The target was an AbrB/MazE/SpoVT family DNA-binding domain-containing protein from Methanosarcinales.

Target sequence: MVDNEVKDFINREDRDFRVCTSCSGPVLVPLDMARAKPSDIEIKVGDNTLFVSIVMARYTRRIHKSMLDQYMWLLENGQGCELD

Starting minibinder sequence: SPEEDEEEAIRFFKWILRQFIKDAKKKGIKLTKKNVKRTLKNFLKKYFGYDEDQAAEGVNVVKYVLKKSGEEDEDLKLLYYFLIGAEQ

Co-folded model of the target and the binder:
């Protein structure tokens, strides 16, 4: 369900992350960029927690490395729209 | 909050529709009122791994999203007309 590259990234960063939707698509971000919500699904990744918005959990089947790629793009180019 | 989840769902499905338009253009598919529902279902199955029931539900969610706020987005107005307009 969670791609190994995403798991490896979370383990290397050693902090919690959230998957949600930006206007540029699904994205993986640290919690300071998008707060965890009570409705989120929690997935344990090593010592960290990956929070998945209920929307992403309902409508996607895999936490794909493209969501990590989208995060890297945001870091290089700045956030152009709101995150949920 | 249920309101925030709905806003995210709208954002997600608008993004899906934009990917769908790009994919159809890349493949040379001319979207029409007759083919849009089938073409969208095939897109959802191929790129999101949906089965037939999930693809059909995906089309229903798309219709809801377009009714809710599709008029606000110029790039989605043609899909609104193709999927919703005939029902009016």
């Amino acid at each position: 369900m969670v791609d190994n590259e995403v798991k490896d990234f979370i383990n290397r960063e050693d902090r919690d992350f959230r998957v949600c939707t930006s206007c540029s698509g699904p994205v993986l971000v640290p919690l300071d960029m998008a707060r965890a919500k009570p409705s989120d699904i929690e997935i344990k990744v090593g010592d960290n927690t990956l929070f998945v918005s209920i929307v992403m959990a309902r409508y996607t089947r895999r936490i794909h490395k493209s969501m990590l790629d989208q995060y890297m793009w945001l870091l290089e180019n700045g956030q152009g729209c709101e995150l949920d | 909050s249920p309101e925030e989840d709905e806003e995210e769902a709208i954002r997600f499905f608008k993004w899906i529709l934009r990917q769908f338009i790009k994919d159809a253009k890349k493949k040379g598919i001319k979207l029409t009122k007759k083919n849009v529902k089938r073409t969208l279902k095939n897109f959802l199955k191929k790129y999101f791994g949906y089965d037939e029931d999930q693809a059909a539900e995906g089309v229903n969610v798309v219709k809801y999203v377009l009714k809710k706020s599709g008029e606000e987005d110029e790039d989605l107005k043609l899909l609104y007309y193709f999927l919703i307009g005939a029902e009016q």

Every structure and binding outcome described here was predicted by computation, and none was measured.

## Variant 1

Arg11Phe/Trp15His/Tyr50Met ranked far worse than the starting design, and no reliable complex was predicted. Binder Arg11 had formed a salt bridge with target Asp84, Trp15 had covered the target's Ser24–Pro26 stretch, and all three original side chains had hydrogen-bonded to target backbone. Phenylalanine and methionine cannot donate such bonds and histidine offers less surface, so any of the mutations may have contributed.

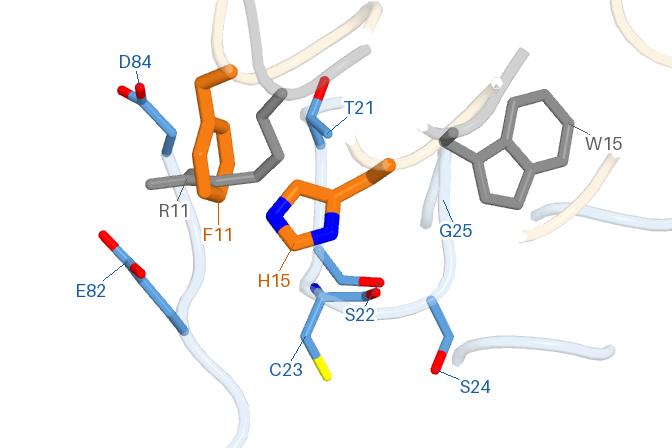
Arg11Phe and Trp15His, with old side chains in gray, new ones in orange, and target residues including Thr21, Ser24 and Asp84 in blue. In every panel, a dashed line is a polar contact in that particular model; a bond that most other predictions lack is treated as absent in the text.

## Variant 2

Ala9Met/Tyr50Trp/Val61Ala was predicted to bind more tightly and became the working design. In the binder's first helix, Ala9 had touched only target Val55, whereas methionine also reached target Tyr59. In a binder loop, Trp50 kept the hydrogen bond to the Tyr59 backbone and added packing against that residue, while Ala61 gave up a marginal contact. Fuller burial of this hydrophobic patch plausibly helped, though no mutation was tested alone.

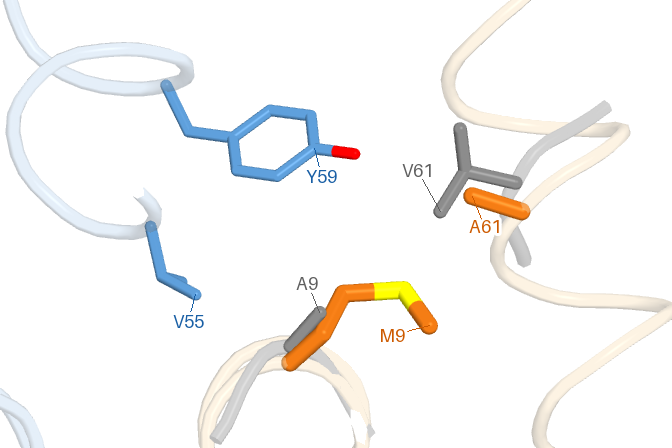
Ala9Met and Val61Ala with target Val55 and Tyr59.

## Variant 3

With Glu4Arg/Glu8Asp/Phe13Trp, predicted affinity decreased sharply, and the binder could not be placed with confidence. Its Glu4 had paired with target Arg35 and Lys37, which arginine would be expected to repel. Binder Glu8 had hydrogen-bonded to target Thr21 and Ser53, perhaps beyond the reach of aspartate, and Phe13 had rested against target Tyr59.

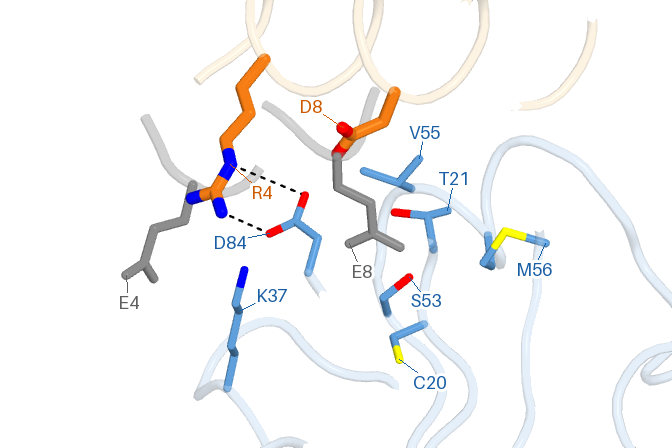
Glu8Asp and Glu4Arg with target residues including Thr21, Lys37 and Ser53.

## Variant 4

Predicted binding was much weaker for Glu4Asp/Asp5Ala/Trp15Asn. The mutations shortened the acid facing target Arg35 and Lys37, trimmed the side chain lying against target Ile54, and removed the indole over target Ser24–Pro26. Without a dependable model of the complex, the cost could not be divided among them.

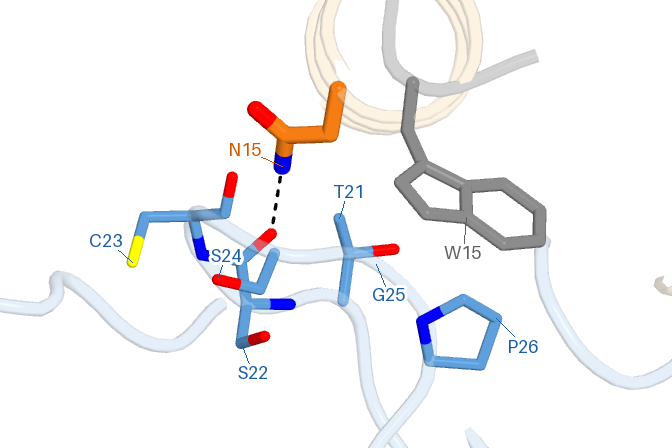
Trp15Asn with target Thr21 through Pro26.

## Variant 5

Met9Ala/Trp50Tyr/Ile84Leu ranked worse than the working design. Binder positions 9 and 50 reverted to their starting residues and both stopped packing against target Tyr59, although the backbone hydrogen bond survived. Binder Phe12 also lost target Val55. Since binder residue 84 made no lasting contact in either form, thinner coverage of the hydrophobic patch was the likely cause.

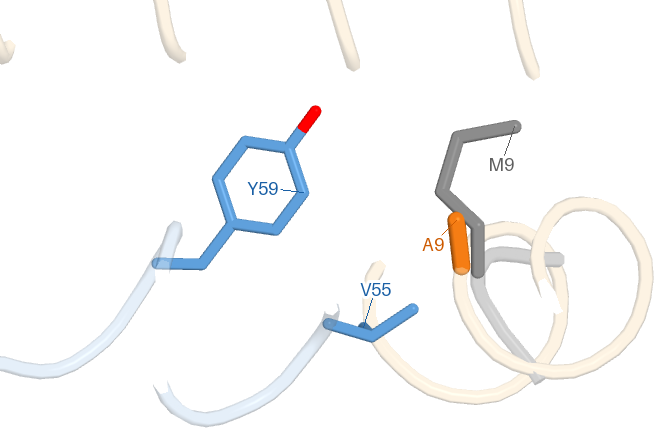
Met9Ala with target Val55 and Tyr59.

## Variant 6

Glu8Arg/Phe13Leu/Phe48Leu was predicted to bind far more weakly, with no trustworthy binding mode. Binder Glu8 had fitted among target Cys20, Thr21, Ser53 and Val55, and a longer, positive side chain could hardly accept the same hydrogen bonds. Two binder rings near target Tyr59 were also removed, though Phe48 had only grazed it.

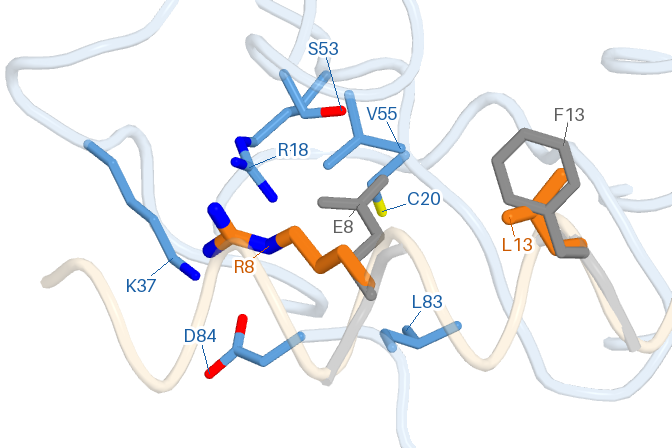
Glu8Arg and Phe13Leu, laid onto the working design's pose, with target residues including Cys20, Ser53 and Val55.

## Variant 7

Glu4Asp/Glu8Asp/Arg11Met greatly decreased predicted affinity. Binder Asp4 touched target Lys37 without the former salt bridges. Asp8 paired with that lysine instead, lost the hydrogen bonds to target Thr21 and Ser53, and sat near the like charge of target Asp84. Binder Met11 packed against the target but made no bond to the Thr21 backbone. Both acids kept their charge, suggesting that reach mattered too.

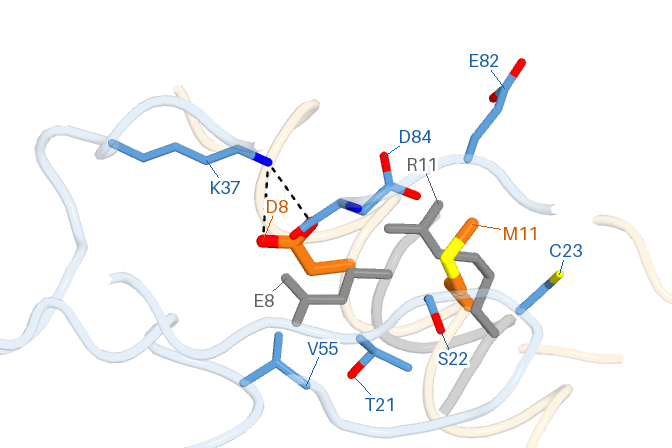
Glu8Asp and Arg11Met with target residues including Thr21, Lys37 and Asp84.

## Variant 8

Glu4His/Arg11Thr/Trp15His ranked much worse. Binder His4 merely brushed target Lys37, Thr11 touched target Thr21 without bonding to its backbone, and His15 lost both the hydrogen bond to target Ser24 and the contact with Pro26. Binder Trp50 also lost its bond to target Tyr59. Together, the replacements apparently preserved proximity while sacrificing specific polar interactions.

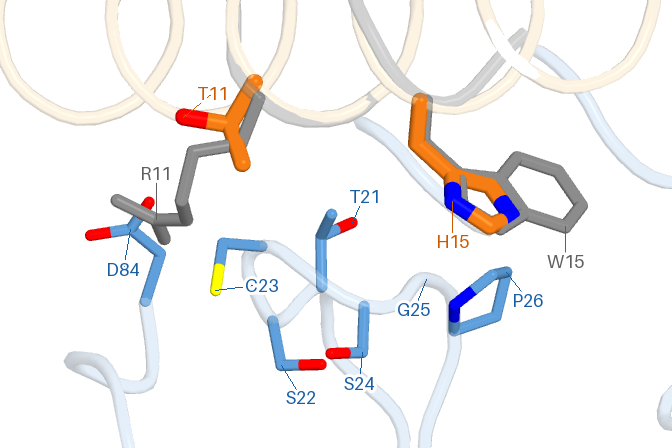
Arg11Thr and Trp15His with target Thr21 through Pro26 and Asp84.

## Variant 9

For Glu8Leu/Phe12Gln/Trp15Thr, predicted binding was far weaker, and no convincing complex emerged. Binder Phe12 had been surrounded by target Thr21, Pro26, Val55, Met56, Tyr59 and Thr60. A polar amide probably suited that largely nonpolar site poorly, while leucine could not reproduce the hydrogen bonds of binder Glu8, nor threonine the broad face of Trp15.

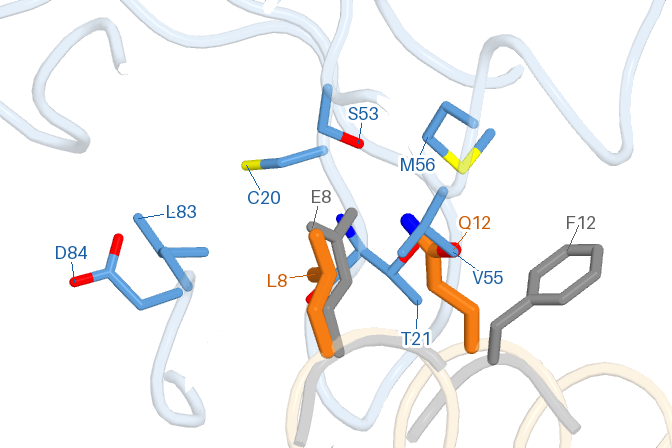
Phe12Gln and Glu8Leu, laid onto the working design's pose, with target residues including Thr21, Ser53, Val55 and Met56.

## Variant 10

Predicted affinity increased with Arg11His/Trp50Tyr, which became the working design. Binder His11 gave up arginine's bond to the target Thr21 backbone and hydrogen-bonded to target Asp84, while Tyr50 kept both the bond and the packing at target Tyr59. New hydrogen bonds joined binder Asp5 to target Ser39 and binder Gln54 to target Arg61. These gains may have outweighed some lost packing at target Cys20 and Thr21, but neither mutation could be credited separately.

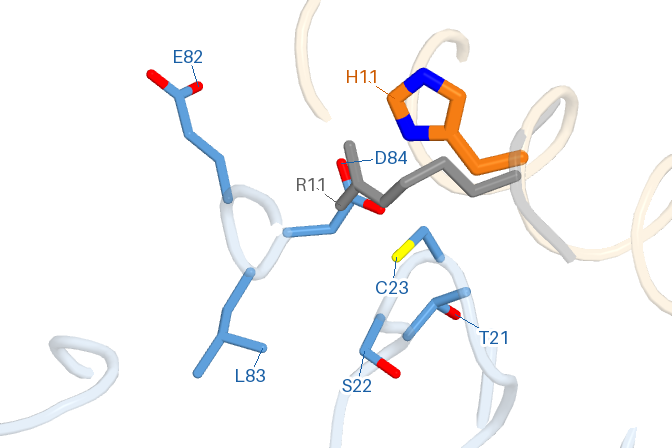
Arg11His with target residues including Thr21, Cys23 and Asp84.

## Variant 11

Glu4Tyr/Phe48Ile/Tyr50Leu was predicted to bind much more weakly. Binder position 4 lost its salt bridge to target Lys37, and position 48 remained peripheral. Binder Leu50 still lay against target Tyr59 but had no hydroxyl to bond to its backbone, and Met9 lost contact with that tyrosine. Removing polar anchors at separate sites probably explained the decline.

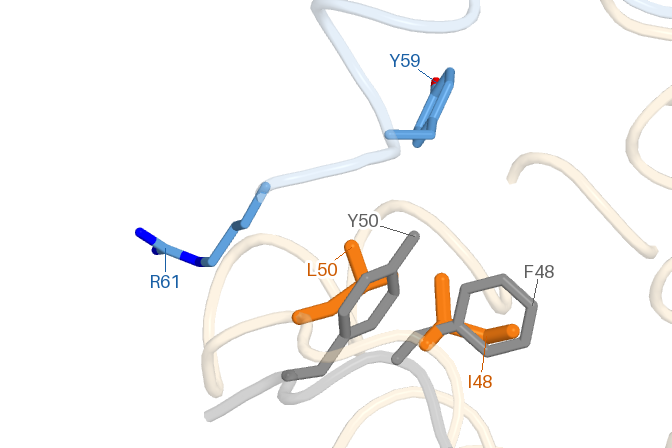
Tyr50Leu and Phe48Ile with target Tyr59 and Arg61.

## Variant 12

Glu71Ser/Glu72Lys/Asp73Ser ranked far worse. This binder loop made no persistent target contact before or after, so local contacts did not explain the result. Elsewhere, binder Asp5 lost its bond to target Ser39 and binder Glu7 approached the like charge of target Asp84, although other contacts formed. An indirect effect of loop shape or overall charge was possible.

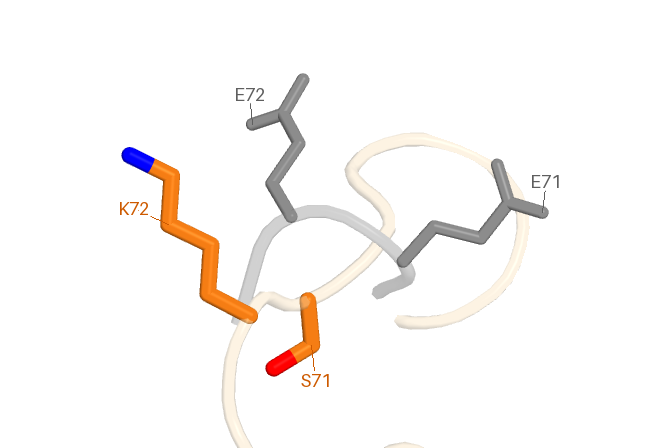
Glu71Ser and Glu72Lys, with no target residue near enough to draw.

## Variant 13

With His11Met/Lys34Asp, predicted binding was weaker. Binder Met11 lay along target Thr21–Cys23 instead of hydrogen-bonding to Asp84, while binder position 34 stayed off the interface. The bond from binder Asp5 to target Ser39 and the packing of binder Tyr50 against target Tyr59 also disappeared. Nonpolar contact seemed an incomplete substitute for histidine's polar one.

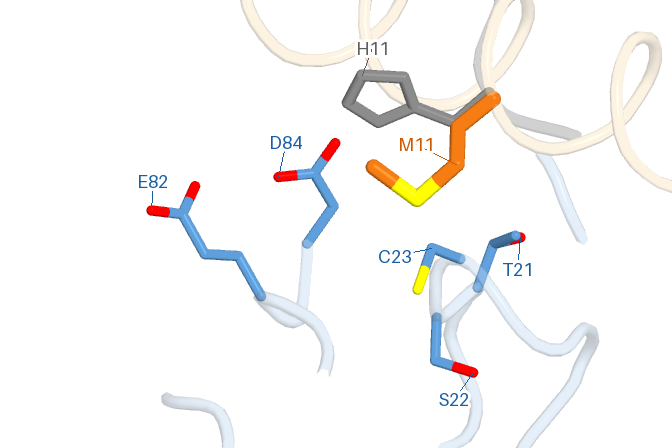
His11Met with target residues including Thr21, Cys23 and Asp84.

## Variant 14

Met9Ala/Gln54Asp/Phe82Leu brought a large decrease in predicted affinity. Binder Ala9 again fell short of target Tyr59. Binder Asp54 gained a salt bridge to target Arg61, but that arginine lost its hydrogen bond to the backbone of binder Gly49. Binder position 82 lay away from the target, and any effect on the fold was unresolved. The new ion pair did not offset the combined changes.

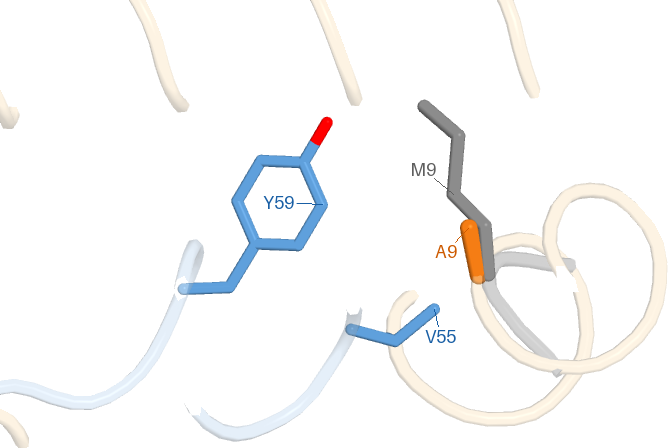
Met9Ala beside target Val55 and Tyr59.

## Variant 15

Lys34Asp/Glu71Ser/Gly85Leu ranked about level with the working design and was not carried forward. None of these binder positions consistently touched the target. The bond between binder Gly49 and target Arg61 was lost here too, suggesting that its loss alone did not explain variant 14. Tolerance of Lys34Asp likewise pointed to His11Met as the liability in variant 13.

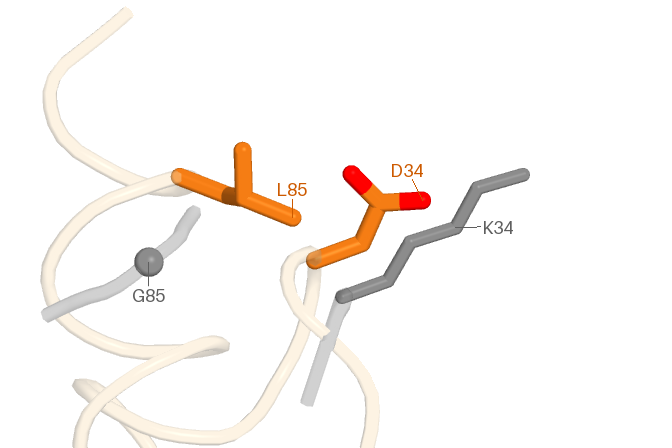
Lys34Asp and Gly85Leu, with no target residue close enough to show.

## Variant 16

Glu8Gln/Met9Glu/Tyr50Glu made predicted binding far weaker and left the binder's placement uncertain. Carboxylates replaced two side chains that had packed against target Tyr59, and burying them on a hydrophobic patch would probably be costly. Glutamine also altered the charge and bonding pattern presented to target Thr21 and Ser53.

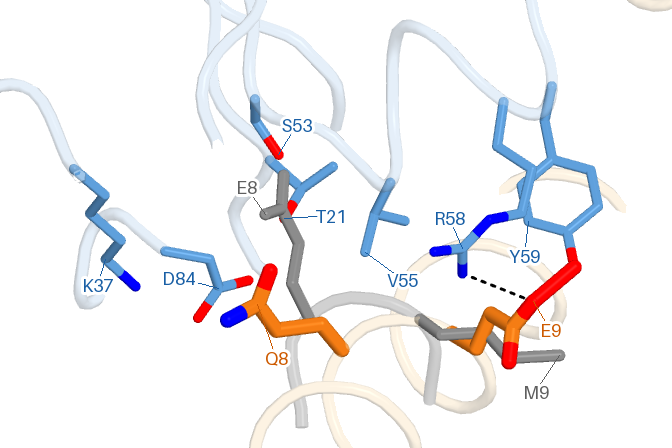
Glu8Gln and Met9Glu with target residues including Thr21, Ser53, Val55 and Tyr59.

## Variant 17

Glu3Lys/Glu72Lys left predicted affinity essentially unchanged, and the working design was retained. Neither position engaged the target, though binder Glu4 lost its salt bridge to target Lys37, apparently at little cost. With Glu71Ser and Glu72Lys each tolerated in other company, variant 12 probably reflected Asp73Ser or the combined loss of acids.

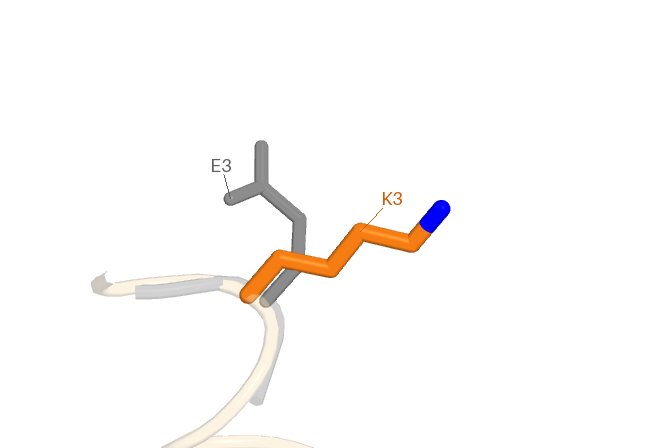
Glu3Lys, with no target residue near enough to appear.

## Variant 18

Met9Lys/Tyr50Phe was predicted to bind more weakly. Binder Lys9 reached target Tyr59 but not Val55. Lacking the hydroxyl, Phe50 lost the backbone hydrogen bond and only skimmed Tyr59, and binder Gln54 no longer bonded to target Arg61. Either mutation could have loosened the hold on this target helix.

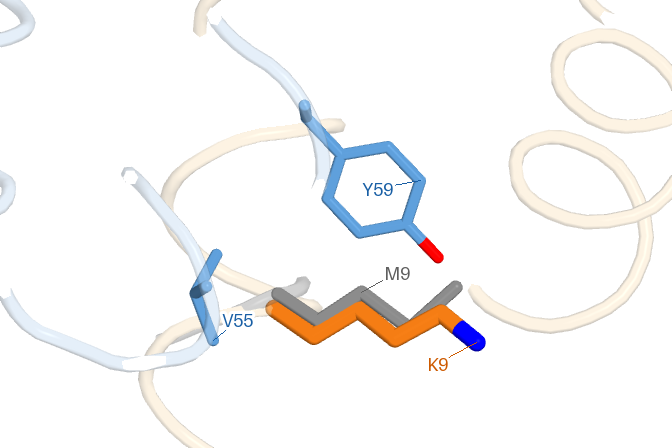
Met9Lys with target Val55 and Tyr59.

## Variant 19

Met9Phe/Phe12Leu ranked far worse. Binder Phe9 touched target Tyr59 but lost Val55, while Leu12 kept target Pro26 and Met56 but lost Val55, Tyr59 and Thr60. Binder Asp5 also shifted from target Ser39 and Ile54 to Val55. Both replacements were hydrophobic, so the defect was probably one of shape.

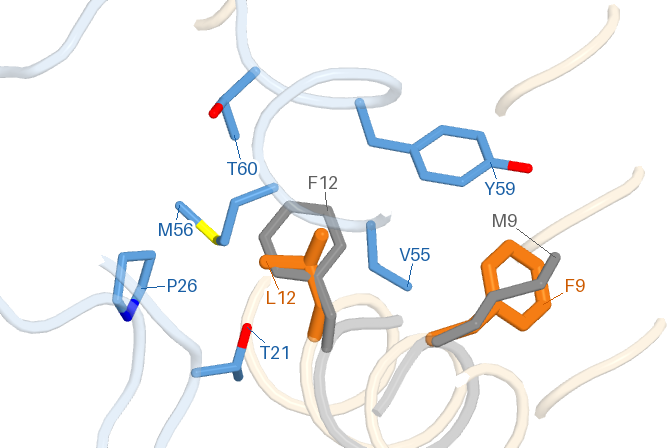
Phe12Leu and Met9Phe with target residues including Pro26, Val55, Met56 and Tyr59.

## The resulting design

Variant 10 was the best overall, with far stronger predicted binding than the start and a confidently modelled interface. It carried Ala9Met/Arg11His/Val61Ala, position 50 having returned to tyrosine.

Final sequence: SPEEDEEEMIHFFKWILRQFIKDAKKKGIKLTKKNVKRTLKNFLKKYFGYDEDQAAEGVNAVKYVLKKSGEEDEDLKLLYYFLIGAEQ

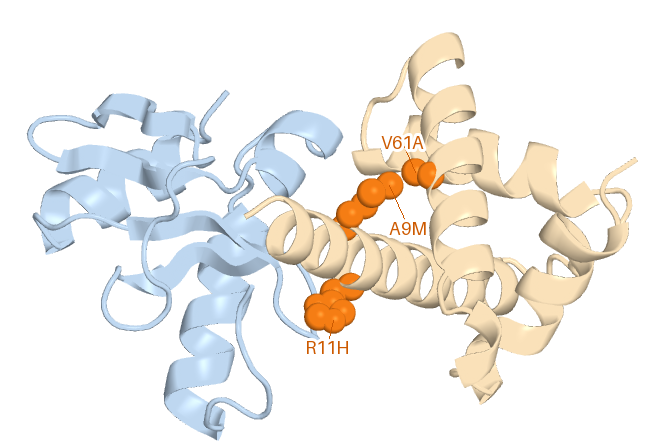
The whole final complex, with the target in pale blue, the binder in pale orange, and side chains that differ from the start as orange spheres.

## What the predictions favored

The binder's first helix carried most of the interface. The predictions favored Phe12 in the hydrophobic site around target Pro26, Val55, Met56 and Tyr59, a flexible, nonpolar Met9 spanning Val55 and Tyr59, and Phe13 alongside. They also favored the broad, hydrogen-bonding ring of binder Trp15 over target Ser24–Pro26.

Around this core, the preferred binder residues were polar groups of suitable reach: Glu8 for target Thr21 and Ser53, His11 for target Asp84, and an aromatic hydrogen-bond donor, tyrosine or tryptophan, at position 50 for target Tyr59. Binder Glu4, Asp5 and Gln54 added peripheral links to target Lys37, Ser39 and Arg61, respectively.

Because mutations came in groups, these individual preferences remained inferences. Taken together, the predictions argued against shrinking the binder's aromatics at 12 and 15, shortening Glu8 or changing its charge, placing a small, charged or rigid residue at 9, removing the donor at 11 or 50, and stripping all the acids from the 71–73 loop.